Designing a nanobody against MiaB

The target was the tRNA-i(6)A37 modification enzyme MiaB from Cyanophyceae, possibly just one domain of it: MKAAERSPRYFGRFEEVLVEGENPRDPSQVMGRTRGNRLTFFTGNLAELKGKVVKVKVTEVRPFSLTGEAVELCVSR

The starting nanobody, numbered sequentially along its chain, was: QVQLQESGGGLVQAGGSLRLSCAASERTDSIIAIGWFRQAPGREREFLAQILLSSGSTYYAESVKDRTTISRDNAKNTVYLEMNNLNADDTGIYFCAALVYDPRRPSGLADYWGQGTQVTVSS

Here is the predicted structure of the unmutated complex.
Amino acid sequence: MKAAERSPRYFGRFEEVLVEGENPRDPSQVMGRTRGNRLTFFTGNLAELKGKVVKVKVTEVRPFSLTGEAVELCVSR
Amino acid sequence: QVQLQESGGGLVQAGGSLRLSCAASERTDSIIAIGWFRQAPGREREFLAQILLSSGSTYYAESVKDRTTISRDNAKNTVYLEMNNLNADDTGIYFCAALVYDPRRPSGLADYWGQGTQVTVSS
């Protein structure tokens, strides 16, 4: 059973993502992790976002990763 | 398409160790990350560990980080999972999965799964 099929709750929801790097095949995407340890990708600039927590609206749920859209920079970083 | 083959499953004594292999087929250049998961009967699939193939960076689930290692052999396109101090709760089907760059997808990303390998821990 795929996690994505069981997790429609993630789609459209907001996740806080700690940005750690970029998609090595598409540098226009940054990557990071949610509090639930889900690898998450969204369009952004790594130089601006590395080490910061970004609020991300989830637009695609995959079995071990997410894609989303940045909404705002969280206050703690 | 990316094909993943797990191996190394079977019967293991409690207190023992497992070492699983995940061999990726051709097109390994498109693979961004490989992760390991497991599923016990009647339970949800649980993330264990992952490795980014570009950098070798690793990440582990908190519940297993003290006894688990993920590693790679770039020459063979193989990723390994080692877990020590096994107990009955570690019994289940172990899956590897790949996060793949796929420009045909709207997000540019797709996930692929192996067929799984059974690990059974005897007391």

All the structures and binding outcomes here came from computation, and none was measured.

1. Consider Leu99 to Phe, in the binder's CDR3. Relative to the parent sequence (the best design so far, here the starting one), predicted affinity fell sharply. Leu99 had rested against the target's Phe41, Phe64 and Ser65, whereas the mutant could not be placed reliably. Both side chains are hydrophobic, so the trouble was probably the size and rigidity of the ring.

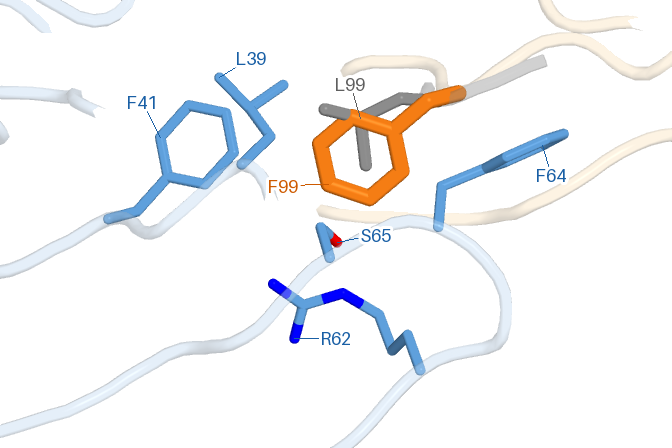
Leu99 to Phe near the target's Phe41, Phe64 and Ser65, with the old side chain in gray, the new one in orange and target residues in blue. Only one of the repeated predictions is pictured each time, with dashes for its possible hydrogen bonds; the description keeps to bonds found in a majority of the models.

2. There was reason to expect that Tyr59 to Phe, in CDR2, would leave binding about the same. Either ring lay against the target's Arg33 and Asn37, although the binder's Leu52 lost touch with the target's Met31. The hydroxyl seemed dispensable here.

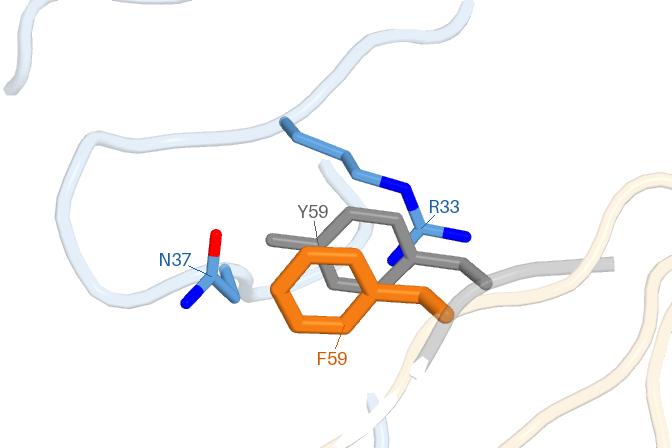
Tyr59 to Phe beside the target's Arg33 and Asn37.

3. Against the parent sequence, the mutant combining Ile32 to Asn with Leu99 to Trp lost heavily on predicted affinity. No trustworthy binding position emerged. In CDR1, Ile32 had offered a nonpolar surface to the target's Pro24, a job less suited to an amide. Tryptophan put an even larger ring where phenylalanine had fared badly, so either substitution could have been responsible.

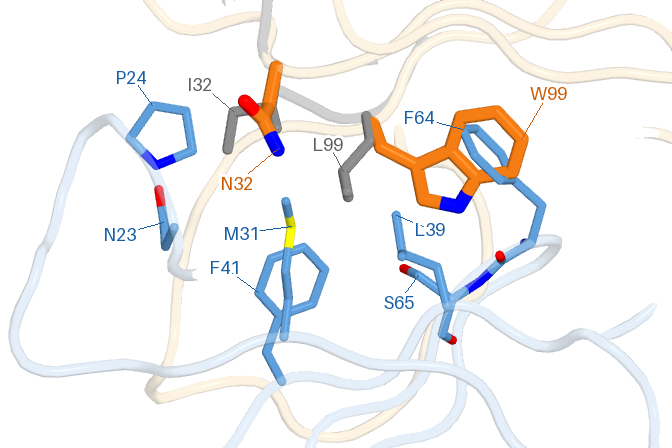
Ile32 to Asn and Leu99 to Trp, laid onto the parent's pose near the target's Pro24, Phe41 and Phe64.

4. Computed affinity following Leu52 to Phe, Tyr101 to His and Asp111 to Leu turned out far lower. In the parent, Leu52 had met the target's Met31 and Leu39, Tyr101 its Arg25 and Asp26, and Asp111 its Arg62 and the backbone of Phe64. Leucine's side chain cannot hydrogen-bond to that backbone as aspartate's can, but the mutant's placement was too uncertain to single out a cause.

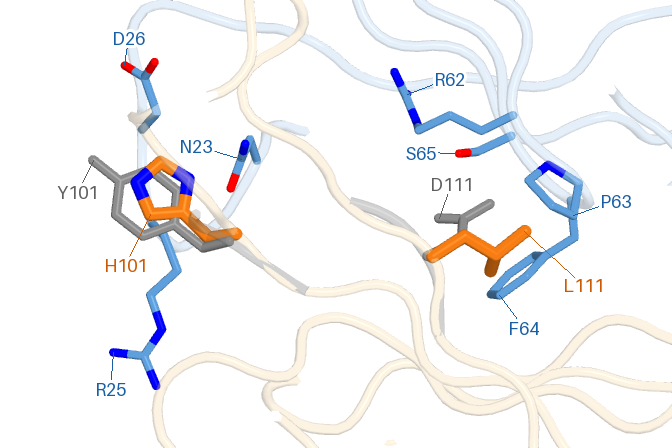
Asp111 to Leu and Tyr101 to His, laid onto the parent's pose near the target's Arg25, Asp26, Arg62 and Phe64.

5. With Gly35 to Arg, Ser54 to Tyr and Ala97 to Lys, the binder was predicted to grip the target much worse. Tiny Gly35 and Ala97 had only grazed the target's Phe64, while Ser54 sat against its Pro24. No dependable pose was found, plausibly because long, charged side chains were crowded in beside a hydrophobic ring.

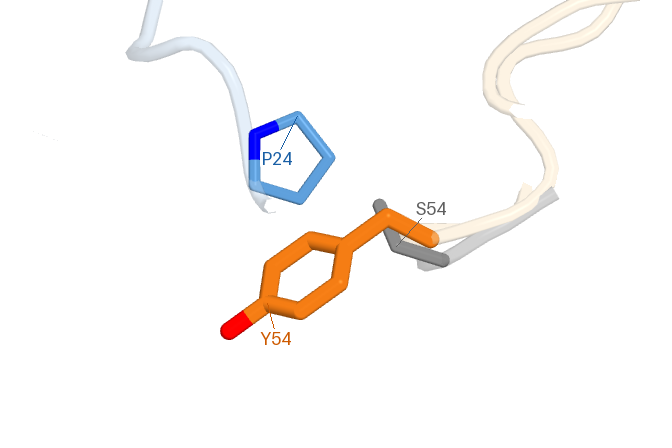
Ser54 to Tyr, laid onto the parent's pose beside the target's Pro24.

6. The modelled effect of Ser30 to Gly plus Leu109 to Lys on binding was strongly detrimental. Ser30 had hardly reached the target's Arg25, but Leu109 in CDR3 had leaned on its Phe41 and Arg62. Lysine would bring a positive charge close to that arginine, a possible reason why the mutant found no settled position.

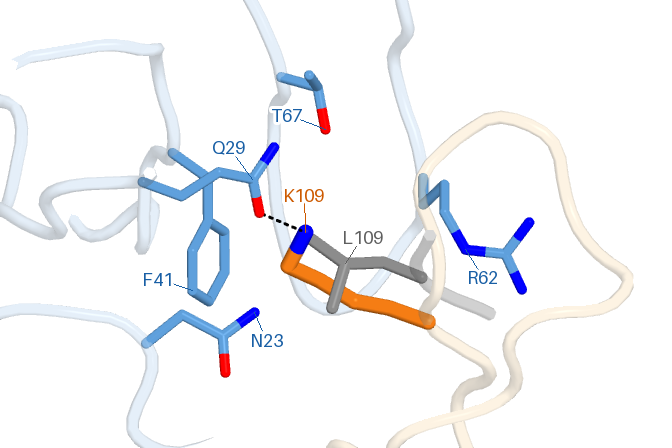
Leu109 to Lys among the target's Asn23, Gln29, Phe41 and Arg62.

7. Consider Ile32 to Gln, Arg105 to Tyr and Ala110 to Tyr together. Predicted affinity dropped below that of the parent sequence, and the pose became unclear. The two CDR3 positions had made no lasting contact with the target. Suspicion therefore fell on again putting a polar amide against the target's Pro24, though the tyrosines could also have reshaped the loop.

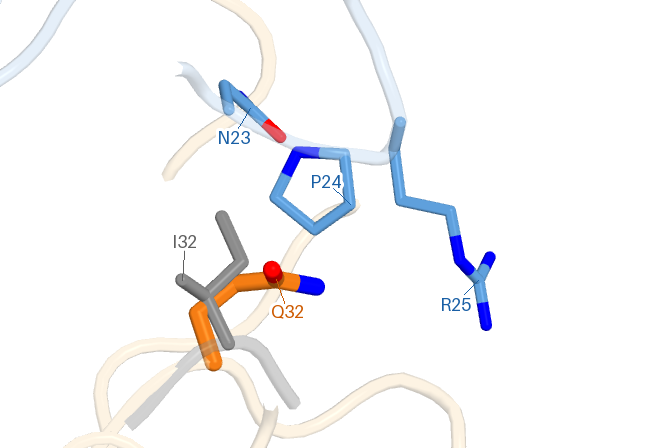
Ile32 to Gln near the target's Asn23, Pro24 and Arg25.

8. Leu99 to Ile, Leu109 to Phe and Asp111 to Tyr were together expected to make binding weaker. These CDR3 residues had jointly covered the target's Phe41, Arg62 and Phe64, and no reliable arrangement replaced theirs. Keeping positions 99 and 109 hydrophobic was not enough, perhaps because their shapes changed or because Asp111 was gone.

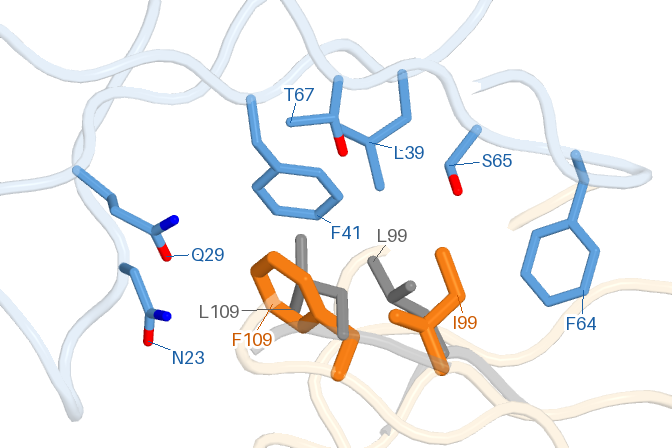
Leu99 to Ile and Leu109 to Phe around the target's Phe41, Phe64 and Thr67.

9. The mutant carrying Leu99 to Pro, Ser107 to Lys and Asp111 to Thr lost to the parent sequence by a wide margin on computed affinity. Ser107 had hydrogen-bonded to the target's Gln29 and Glu60. Lysine might in principle pair with that glutamate, but it arrived alongside a backbone-constraining proline and the removal of Asp111. The pose was too doubtful to separate these effects.

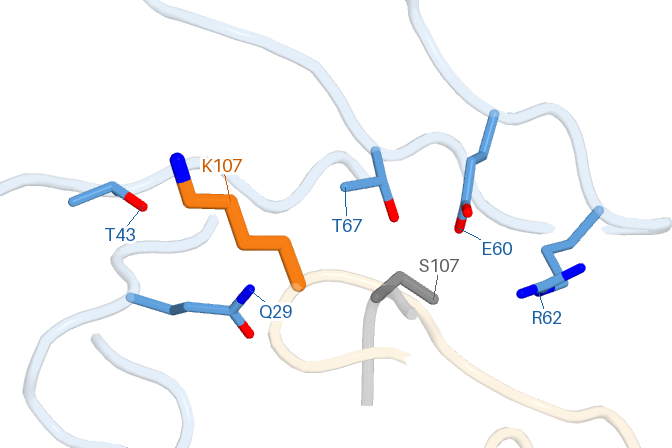
Ser107 to Lys near the target's Gln29, Glu60 and Arg62.

10. Predicted affinity following Gln50 to Tyr and Leu109 to Tyr turned out higher. In CDR2, Tyr50 kept glutamine's contacts with the target's Arg33 and Phe64, reached Leu39 and hydrogen-bonded to the Asn37 backbone. Tyr109 still lay on the target's Phe41 and Arg62 and added hydrogen bonds to Asn23 and Gln29. Elsewhere, the binder's Tyr101 gained a hydrogen bond to the target's Asp26, while Ser107 lost its bond to Gln29. Each new tyrosine apparently covered a nonpolar patch while reaching polar neighbors, and the pair was carried forward as the new parent sequence.

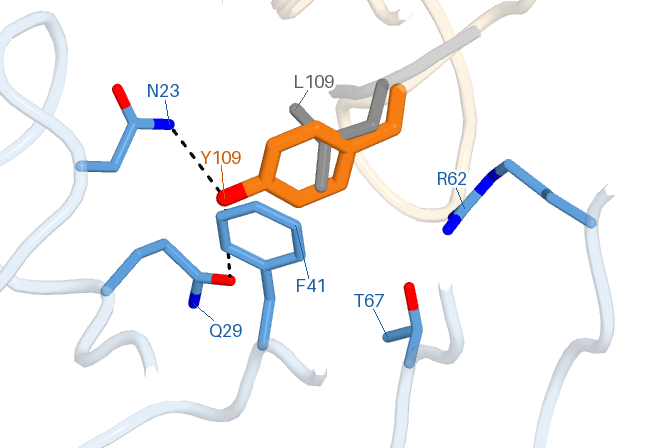
Leu109 to Tyr among the target's Asn23, Gln29, Phe41 and Arg62.

11. With Ser30 to Gly, Tyr50 to Gln and Tyr109 to Leu, the modelled grip on the target was far worse. Gln50 held only the target's Phe64, and Leu109 kept Phe41 and Arg62 without the hydrogen bonds to Asn23 and Gln29. Gly30 skimmed the target's Arg25 just as serine had, which pointed to the missing tyrosines as the main cost.

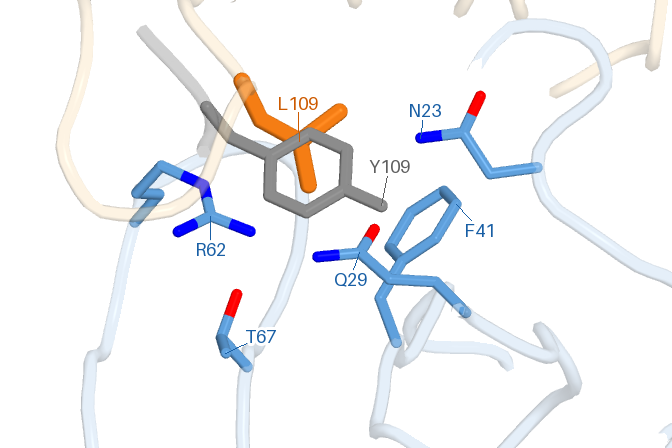
Tyr109 to Leu near the target's Asn23, Gln29, Phe41 and Arg62.

12. The computed effect of Ser30 to Tyr, in CDR1, was favorable for binding. Where serine had scarcely met the target's Arg25, tyrosine packed against it, and aromatic rings are good partners for arginine's flat, charged end. The binder's Asp111 also formed a salt bridge with the target's Arg62, while Ile32 slipped off Phe41. This mutant became the parent sequence.

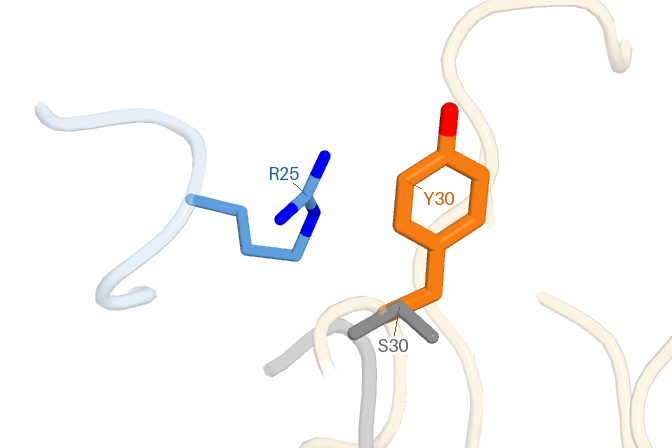
Ser30 to Tyr beside the target's Arg25.

13. Consider Tyr50 to Gln, Tyr109 to Pro and Ala110 to Thr. Relative to the parent sequence, predicted affinity was greatly lowered. Gln50 gave up the target's Leu39 and the Asn37 backbone. Pro109 retained only a backbone hydrogen bond to the target's Arg62, leaving Asn23, Gln29, Phe41 and Thr67 behind. Thr110 remained as peripheral as alanine, so removing the tyrosines again looked like the larger change.

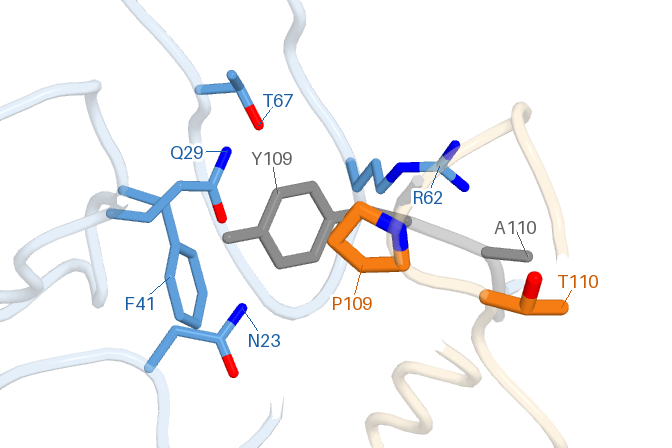
Tyr109 to Pro and Ala110 to Thr near the target's Asn23, Gln29, Phe41 and Arg62.

14. There was reason to expect that Leu52 to Ala would weaken binding. Leucine had nestled against the target's Met31 and Leu39, whereas alanine merely brushed Leu39. The binder also lost contacts from Asp29 to the target's Arg25 and from Ser54 to Pro24. This hydrophobic patch seemed to need more than a methyl group to cover it.

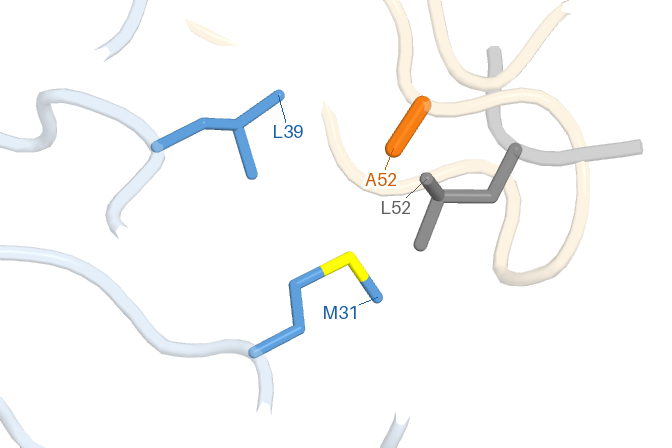
Leu52 to Ala beside the target's Met31 and Leu39.

15. Against the parent sequence, the Ser54 to Pro mutant lost on modelled affinity. Both residues touched the target's Pro24, so the local contact did not explain the result. Proline may have altered the CDR2 loop: the binder's Tyr59 left the target's Asn37 and bonded to Glu20, and farther away the Asp111 salt bridge disappeared.

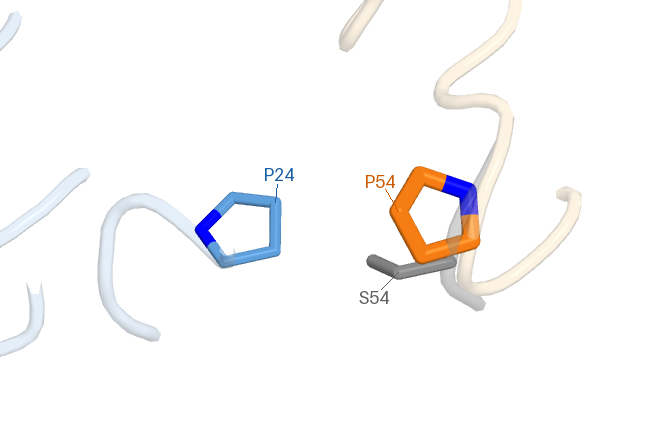
Ser54 to Pro beside the target's Pro24.

16. Predicted affinity following Ser54 to Phe, Tyr101 to Val and Ser107 to Asn turned out lower. Phe54 stayed on the target's Pro24, and position 107 swapped its hydrogen-bond partner from the target's Arg62 to Glu60. The clearest loss was at position 101, where tyrosine had spanned the target's Asn23, Arg25 and Asp26 and hydrogen-bonded to Asp26. The shorter, nonpolar valine reached only Arg25.

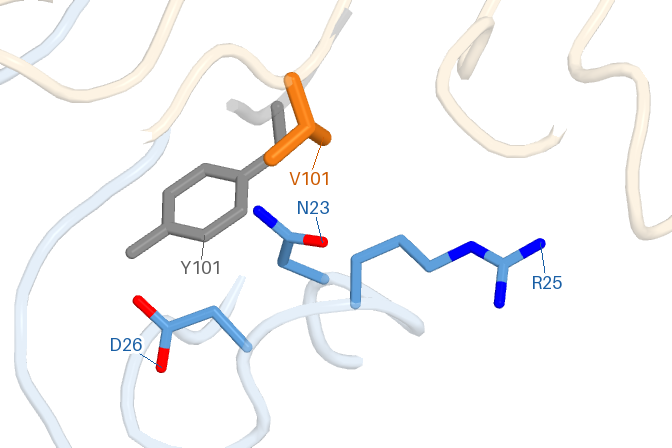
Tyr101 to Val near the target's Asn23, Arg25 and Asp26.

17. With Tyr30 to Ser and Leu52 to Ile, the binder was predicted to grip the target about as well as before. Isoleucine covered the target's Met31 and Leu39 as leucine had, while Ser30 largely let go of Arg25. New contacts may have offset that loss, including the binder's Ile32 on the target's Phe41 and a backbone hydrogen bond from Thr58 to Arg33. The parent sequence stayed as it was.

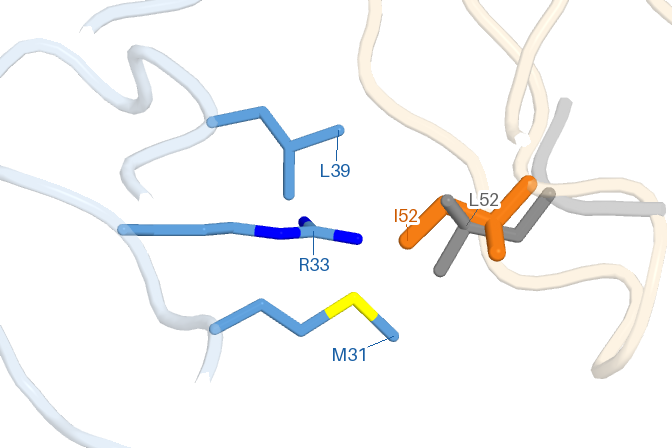
Leu52 to Ile near the target's Met31, Arg33 and Leu39.

18. The predicted effect of Ile34 to Leu, Ala97 to Tyr and Tyr101 to Asn on binding was severely detrimental. Leu34 drifted from the target's Phe64 while Tyr97 pressed against it, and the whole pose shifted, taking the binder's Ala33 off that ring. Asn101 hydrogen-bonded to the target's Asn23 and touched Arg25 but lost Asp26. Crowding at position 97 and the shorter reach at 101 may both have contributed.

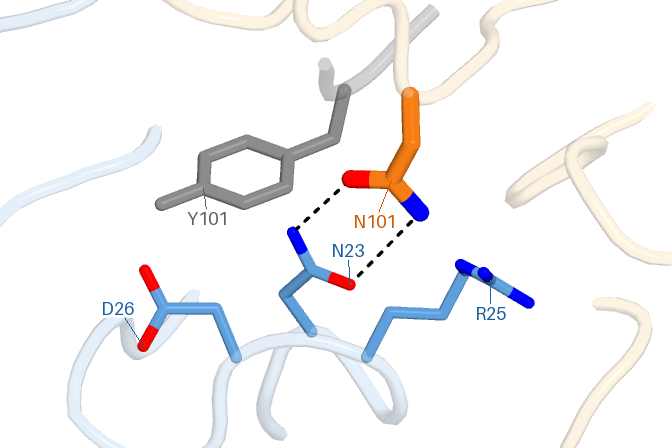
Tyr101 to Asn near the target's Asn23, Arg25 and Asp26.

19. Consider Asp29 to Phe, Ile34 to Val and Leu52 to Tyr. Relative to the parent sequence, predicted affinity was raised. Tyr52 kept the target's Met31 and Leu39, extended to Phe41 and hydrogen-bonded to the Glu22 backbone. Phe29 traded aspartate's salt bridge and backbone hydrogen bond to the target's Arg25 for packing, while the binder's Tyr30 lost its hold there. Val34, like isoleucine, only skirted the target's Phe64. The wider reach of Tyr52 was a plausible contributor, though no mutant tested it alone. All three substitutions were kept.

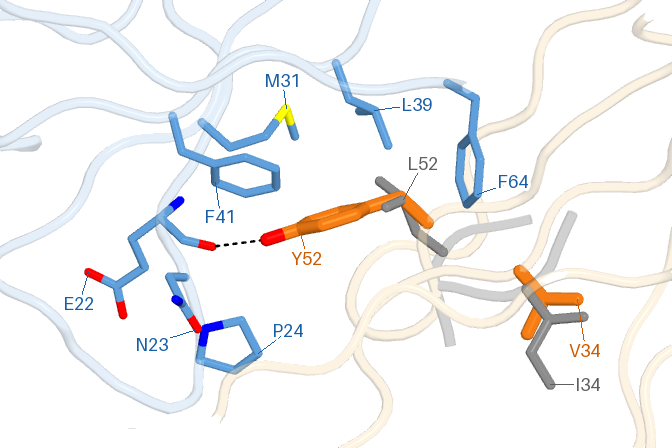
Leu52 to Tyr and Ile34 to Val near the target's Glu22, Met31, Leu39, Phe41 and Phe64.

That last mutant was the best design overall, with a confidently modelled interface and far better predicted binding than the start. It carried Asp29 to Phe, Ser30 to Tyr, Ile34 to Val, Gln50 to Tyr, Leu52 to Tyr and Leu109 to Tyr.

Its sequence was: QVQLQESGGGLVQAGGSLRLSCAASERTFYIIAVGWFRQAPGREREFLAYIYLSSGSTYYAESVKDRTTISRDNAKNTVYLEMNNLNADDTGIYFCAALVYDPRRPSGYADYWGQGTQVTVSS

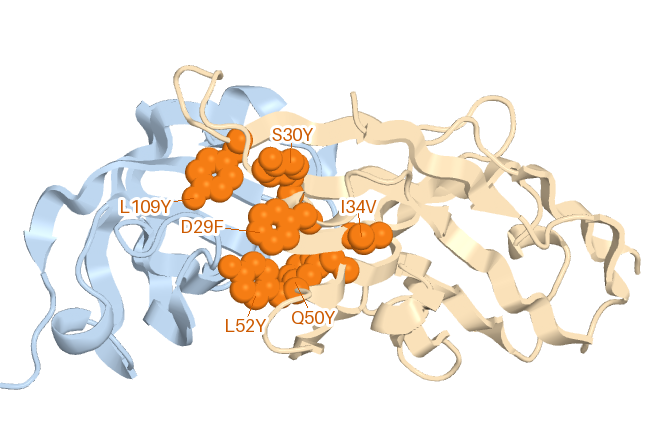
The final complex, with the target in pale blue, the binder in pale orange and side chains that differ from the start as orange spheres.

For this target, the predictions favored covering the hydrophobic surface of Met31, Leu39, Phe41 and Phe64 while hydrogen-bonding to its polar rim. Tyrosines at binder positions 50, 52 and 109 did both, although each was introduced with other substitutions. Tyr101 suited the target's loop from Asn23 to Asp26, and an aromatic ring at binder position 29 or 30 suited its Arg25. The best design also kept Leu99 against the target's Phe41 and Phe64, a nonpolar Ile32 on its Pro24, and Asp111 beside its Arg62. Binder position 59 accepted either tyrosine or phenylalanine.

The predictions argued most directly against phenylalanine at binder position 99, alanine at 52 and proline at 54. With less certainty, because the substitutions came in groups, they also disfavored amides at 32, smaller residues at 101, lysine or proline at 109, replacing Asp111, and bulky or charged side chains at 35 and 97, next to the target's Phe64.